The starting design is a 72-residue minibinder directed against a colicin D immunity protein domain-containing protein from Clostridia.

Target: MDNNEIEILVNKLEDFISGKDRTLTIAGEIEVALDRLFSDNDEIQDYATYFASYRPSGGEYLYDEKTMAKKSEYLLKIIKEKHKNL

Starting design: NNEENLSPEEKQELKHARRILGYAVKKMIEDGKTSDEVIAALEKVRDAKAKEGEIFFTQAAQELIDKVKAAQ

In silico complex, binder last:
């Protein structure tokens, strides 16, 4: 069950990275999933803050699509490394 | 707003608002903004969000204003 939730999160991150879905809806879903699945991981919790501070058009102290997609690539690598045995 | 009386959804909304504004304050400080400049920016957000009925953003902004003032 936890592995299924990780796979769902990975798929959302891949959709964000590729540009298939960069809406505020998917960003909010990723933030909540990071809170639920990685509550005790300080490095990953920083990414929950980044997704909260994401807007497609960007803004002052906000991440735009390009910047958040790059951060999502690093996040995906971290998650996959933690779950490479699955 | 007493956090123990909030629904799970309300708790997430408050957490979300705190993240956004807390990160913005952190970046303002890193950019060299003075405490007065940070407070002024937060007051603008608080007042705009209060007018819009966004109670959790209003609360988060006020909490950060109070913290910055206390650190002066």
């Amino acid at each position: 069950m936890d592995n299924n939730e990780i796979e769902i999160l990975v798929n959302k991150l891949e959709d964000f990275i590729s540009g298939k879905d960069r809406t505020l809806t998917i960003a909010g879903e990723i933030e909540v999933a990071l809170d639920r699945l990685f509550s005790d991981n300080d490095e990953i919790q920083d990414y929950a803050t980044y997704f909260a501070s994401y807007r497609p058009s960007g803004g002052e102290y906000l991440y735009d699509e390009k910047t958040m997609a790059k951060k999502s690539e690093y996040l995906l690598k971290i998650i996959k490394e933690k779950h490479k045995n699955l | 707003n007493n956090e123990e009386n909030l629904s799970p959804e309300e708790k997430q909304e408050l957490k979300h608002a705190r993240r956004i504004l807390g990160y913005a304050v952190k970046k303002m400080i890193e950019d060299g903004k003075t405490s007065d400049e940070v407070i002024a920016a937060l007051e603008k957000v608080r007042d705009a969000k209060a007018k819009e009925g966004e109670i959790f953003f209003t609360q988060a902004a006020q909490e950060l204003i109070d913290k910055v003032k206390a650190a002066q």

The binder meets the target with its first helix. At one end, binder residues Gln12, Lys15, His16 and Arg19 face a patch around the target's acidic Glu31 and Asp35. Further along, Ile20 rests on target Ala52, and Tyr23, Ala24, Lys27, Met28 and Asp31 lie against a tyrosine-rich surface that includes the target's Tyr61 loop. All structures and binding outcomes here are computational estimates, and none has been measured. Each variant is compared with the template, the best design up to that point.

## Lys27Leu

Binder Lys27 packs against target Tyr61. Replacing it with leucine is predicted to be beneficial, and the swap enters the template. Leucine keeps the same partner, probably offering the aromatic ring a nonpolar surface without lysine's charge and flexibility.

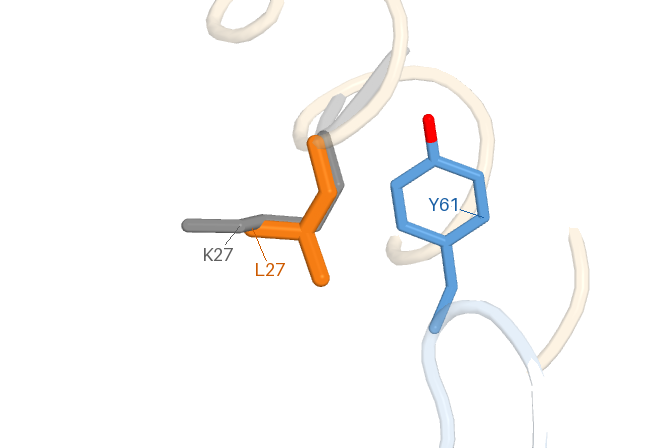
Lys27Leu beside target Tyr61, with the old side chain gray, the new one orange and target residues blue. The close-ups each come from a single predicted structure, whose polar contacts are dashed; only those that persist from model to model count as bonds in the text.

## Tyr23His/Val45Lys

Binder Tyr23 lies against target Thr49, Tyr50 and Tyr63 and hydrogen-bonds to Tyr63, while binder Val45, in the second helix, has no lasting target contact. The pair brings a predicted gain, and both swaps are carried forward. His23 reproduces the tyrosine's contacts with a smaller ring, and Lys45 stays off the interface. The contacts do not explain the gain, and neither swap can be credited alone.

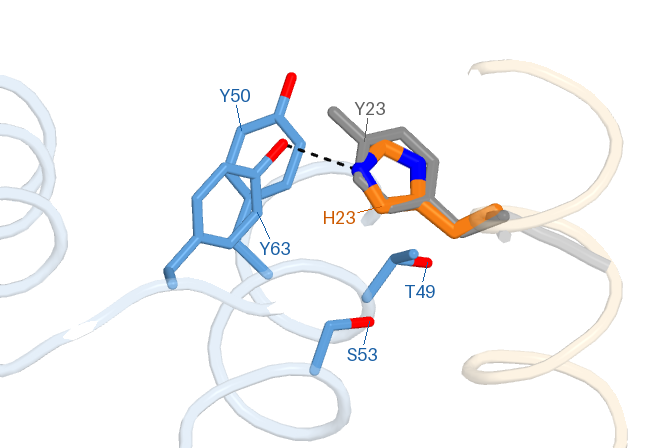
Tyr23His with target Thr49, Tyr50, Ser53 and Tyr63.

## Ile20Ser/Leu27Ile

In the template, Ile20 rests on target Ala52 and Leu27 on target Tyr61. Changing both is predicted to be deleterious. Ser20 only grazes Ala52 and Ser53. Ile27 still meets Tyr61, and binder His23 picks up target Ser53, but binder Asp31 loses its hydrogen bond to Tyr61. Either reduced packing at 20 or altered shape at 27 could be responsible.

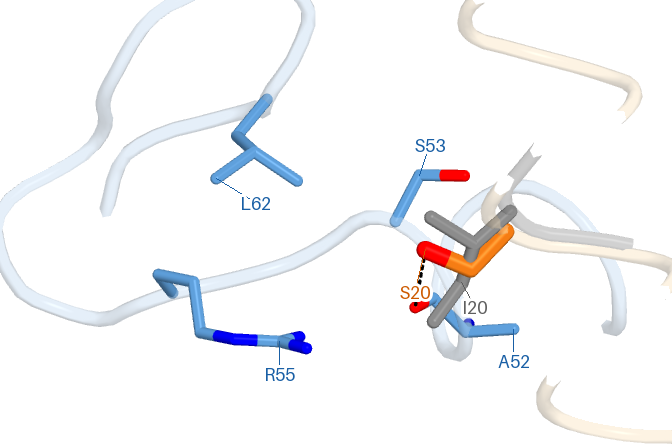
Ile20Ser with target Ala52, Ser53, Arg55 and Leu62.

## Arg19Leu

Binder Arg19 forms salt bridges with target Glu31 and Asp35, hydrogen-bonds to Gln45, and packs along Ala48, Thr49 and Ala52. Leucine here gives a large predicted loss. The variant cannot be placed reliably on the target, presumably because a short hydrocarbon replaces neither arginine's reach nor its charge.

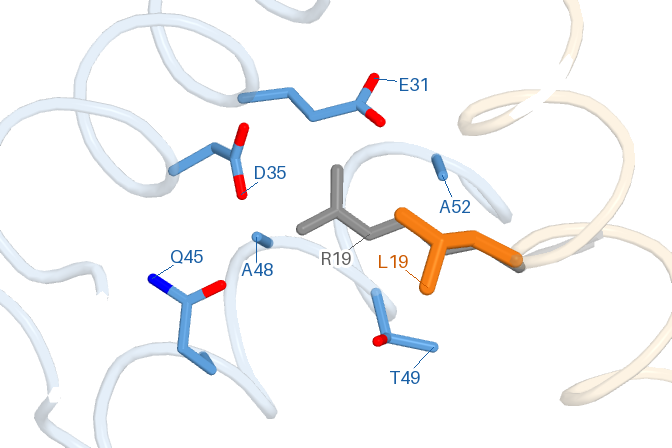
Arg19Leu with target Glu31, Asp35, Gln45 and Ala52.

## Ile20Leu/Leu27Val

These swaps again alter the side chains covering target Ala52 and Tyr61. The result is a predicted loss. Leu20 merely brushes target Ala52, Ser53 and Arg55, while Val27 stays on Tyr61. Binder Lys15 and His23 gain packing on Asp35 and Ser53 respectively, but His23 leaves Tyr50 and the binder's Asp31 no longer bonds to Tyr61. The helix may sit differently, through either swap.

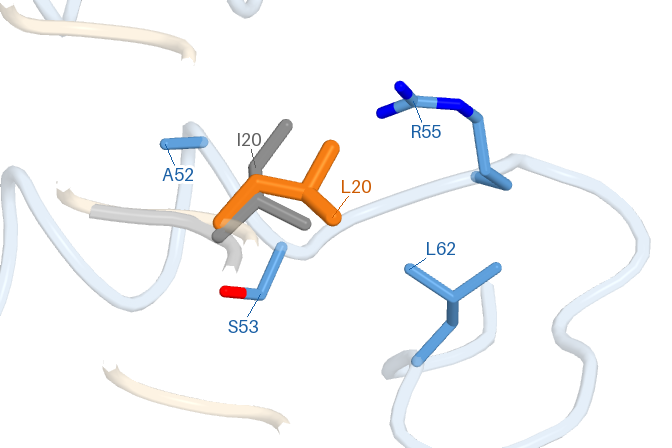
Ile20Leu with target Ala52, Ser53, Arg55 and Leu62.

## His16Arg

Binder His16 hydrogen-bonds to target Glu31 and touches Ala52. Arginine is predicted to be neutral, so the template keeps histidine. Arg16 packs on both residues and forms a salt bridge with Glu31, which may add little because binder Arg19 already pairs with that carboxylate.

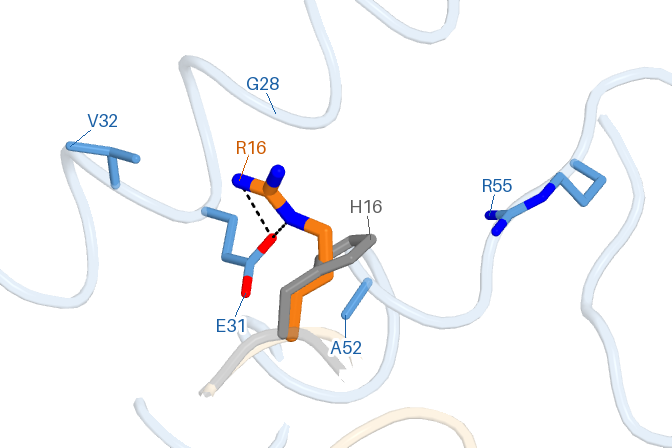
His16Arg with target Glu31, Val32 and Ala52.

## Arg19Leu/Ile20Ala

This variant replaces both Arg19, the partner of target Glu31 and Asp35, and Ile20, which sits on target Ala52. It is predicted to be strongly deleterious. No dependable binding arrangement emerges. Since Arg19Leu does this alone, little can be learned about alanine at 20.

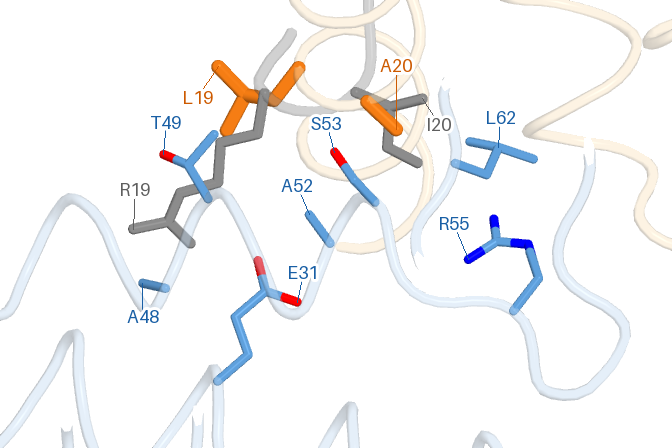
Arg19Leu/Ile20Ala with target Glu31, Thr49, Ala52 and Ser53.

## Gln12Pro

In the current template, binder Gln12 hydrogen-bonds to target Glu31 and leans on Val32. A large predicted loss follows the swap to proline. Pro12 holds no persistent target contact. Lacking a backbone amide hydrogen, it may also distort the helix that presents the other interface residues.

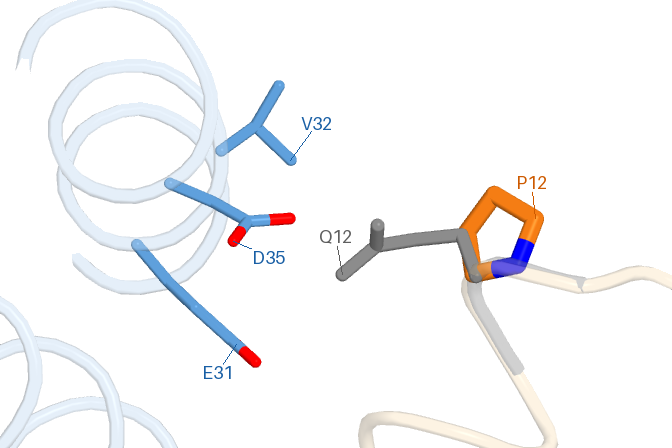
Gln12Pro with target Glu31, Val32 and Asp35.

## Leu27Val

Here binder Leu27, which packs on target Tyr61, is changed alone. Valine is predicted to be highly deleterious. It still touches Tyr61, but binder His23 loses Thr49 and Tyr50, and binder Asp31 loses its hydrogen bond. A shorter side chain, branched close to the backbone, may seat the helix poorly. Why the predicted loss is milder alongside Ile20Leu is unclear.

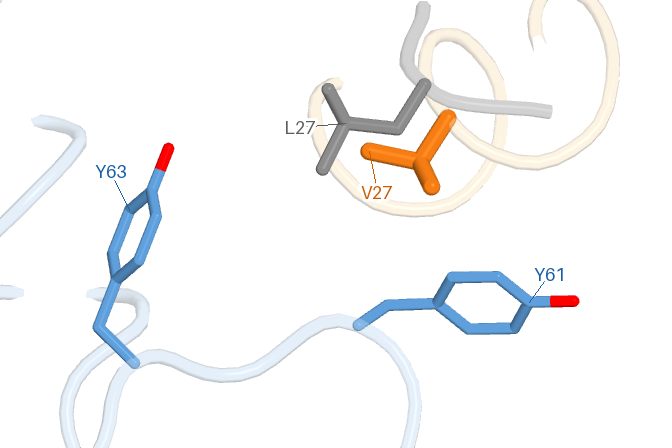
Leu27Val with target Tyr61 and Tyr63.

## Arg19Met/Leu27Phe

Binder Arg19 bridges target Glu31 and Asp35, and Leu27 covers target Tyr61. Together, methionine and phenylalanine produce a large predicted loss. The binder's position becomes uncertain. Removing the charge at 19 is a plausible cause, as with leucine, but the effect of Phe27 cannot be separated.

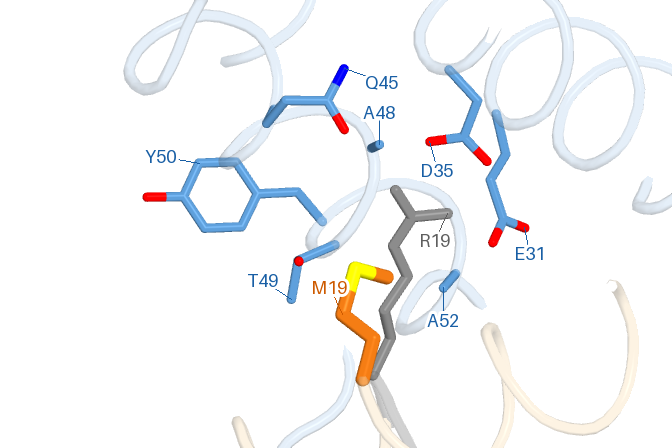
Arg19Met, with the variant laid onto the earlier design's pose, near target Glu31, Asp35 and Gln45.

## Arg19Ile

Isoleucine takes the place of the arginine that engages target Glu31, Asp35 and Gln45. The swap is predicted to be severely deleterious. Again no trustworthy pose is found, suggesting that nonpolar bulk cannot substitute for these polar bonds.

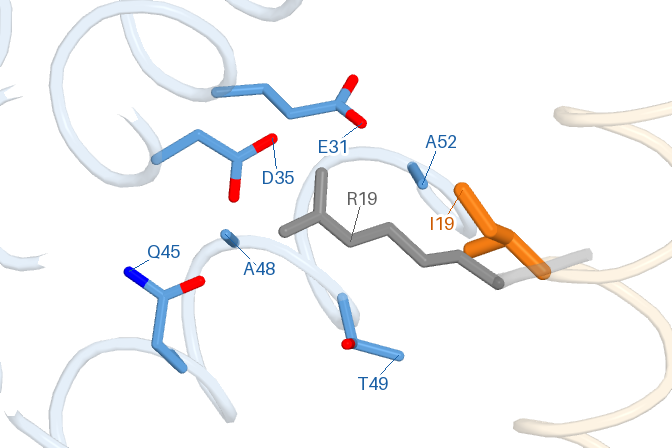
Arg19Ile with target Glu31, Asp35, Gln45 and Thr49.

## Arg19His/Lys33Arg

Binder Arg19 pairs with the target's acidic patch, whereas Lys33, in a binder loop, only skims target Tyr61. For this combination the predicted loss is large. The complex has no well-defined arrangement. Histidine, shorter and mostly uncharged at neutral pH, is the likelier cause, although Lys33Arg is not tested alone.

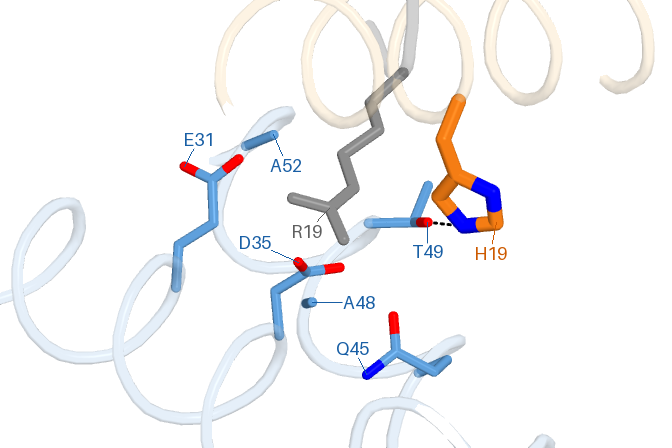
Arg19His with target Glu31, Asp35, Gln45 and Ala48.

## Asp31Arg

Binder Asp31 hydrogen-bonds to target Tyr61. Reversing its charge is predicted to be neutral, and aspartate stays. Arg31 packs against the tyrosine instead. Either contact seems to serve, so losing this hydrogen bond may not by itself explain the earlier predicted losses.

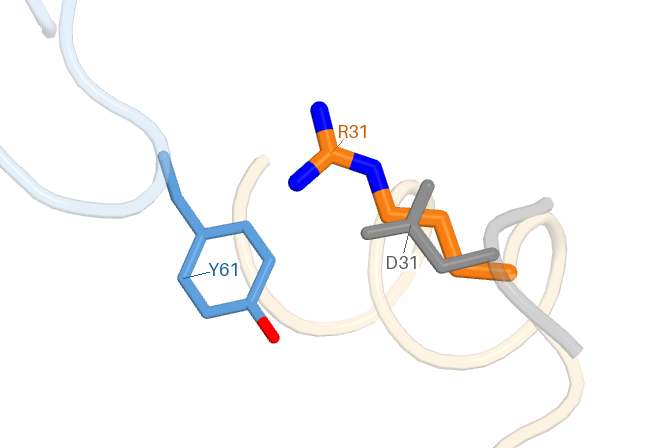
Asp31Arg beside target Tyr61.

## Lys15His

Binder Lys15 makes a salt bridge with target Asp35. With histidine in its place, the prediction is a loss. His15 scarcely reaches Asp35, consistent with a need for both length and positive charge.

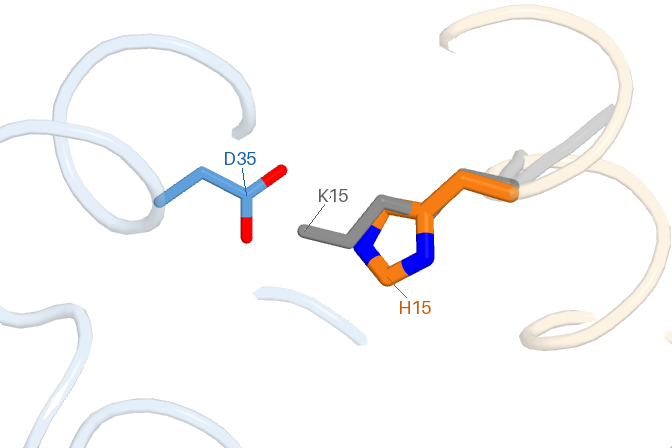
Lys15His beside target Asp35.

## Ile20Gln

Binder Ile20 packs only against target Ala52. Glutamine yields a predicted gain and joins the template. Gln20 keeps that packing, extends to target Leu62 and hydrogen-bonds to the backbone of Ala52, while binder Asp31 gains packing on Tyr61. Its length and amide tip probably suit this spot by reaching a polar group that isoleucine, leucine and the short serine do not bond with.

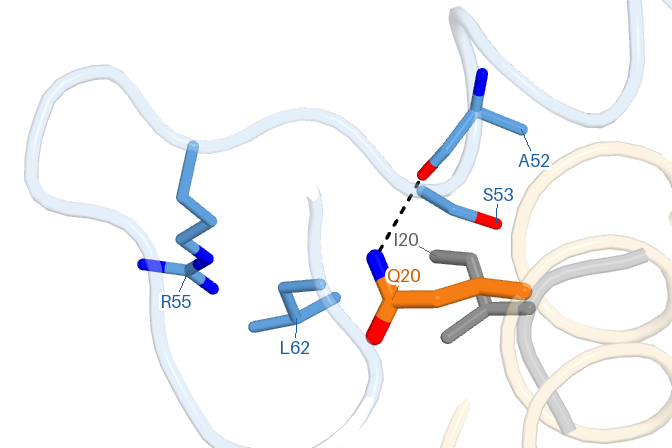
Ile20Gln with target Ala52, Ser53, Arg55 and Leu62.

## Arg19Gln

In the updated template, Arg19 retains its salt bridges to target Glu31 and Asp35 and its hydrogen bond to Gln45, and packs on Glu31, Ala48 and Ala52. Glutamine is predicted to be deleterious. Gln19 packs on and hydrogen-bonds to target Thr49 instead, which apparently does not repay the lost charge pairs. The predicted loss is milder than for other replacements here, though the template also differs.

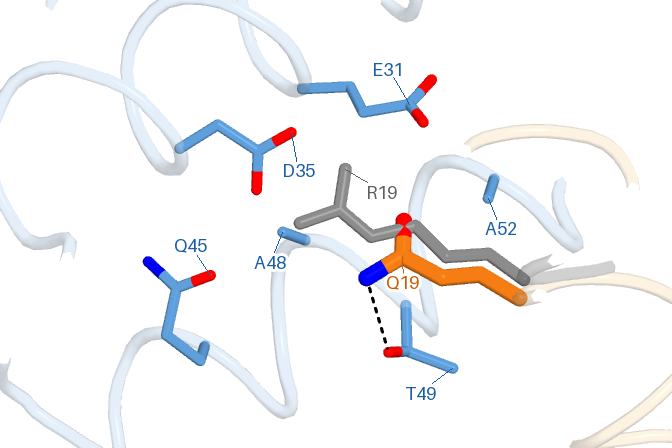
Arg19Gln with target Glu31, Asp35, Gln45 and Thr49.

## The final design and the target's preferences

The best design overall carries Ile20Gln/Tyr23His/Lys27Leu/Val45Lys. It represents a large predicted gain over the start, and its interface is modelled with confidence.

Final design: NNEENLSPEEKQELKHARRQLGHAVKLMIEDGKTSDEVIAALEKKRDAKAKEGEIFFTQAAQELIDKVKAAQ

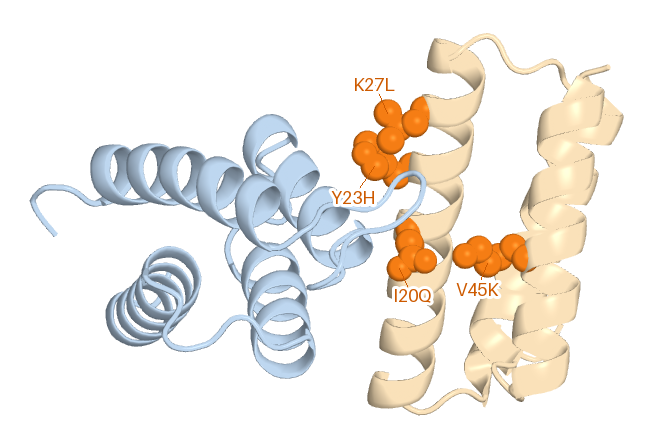
The whole final complex, with the target pale blue, the binder pale orange and side chains that differ from the start as orange spheres.

The predictions favor a helix that offers positive charge to the target's acidic patch and close packing to its tyrosines. Facing target Glu31 and Asp35, the binder needs arginine at 19 above all, supported by lysine at 15, with histidine or arginine at 16 and glutamine retained at 12. Glutamine at 20 suits the backbone of target Ala52 and nearby Leu62. Histidine at 23 fits against target Thr49, Tyr50 and Tyr63, although its own contribution is not isolated. Target Tyr61 favors leucine at 27, beside binder Met28, and accepts aspartate or arginine at 31. The predictions weigh against giving up the long, positive side chains at 15 and 19, placing proline at 12, or shortening 27 to valine.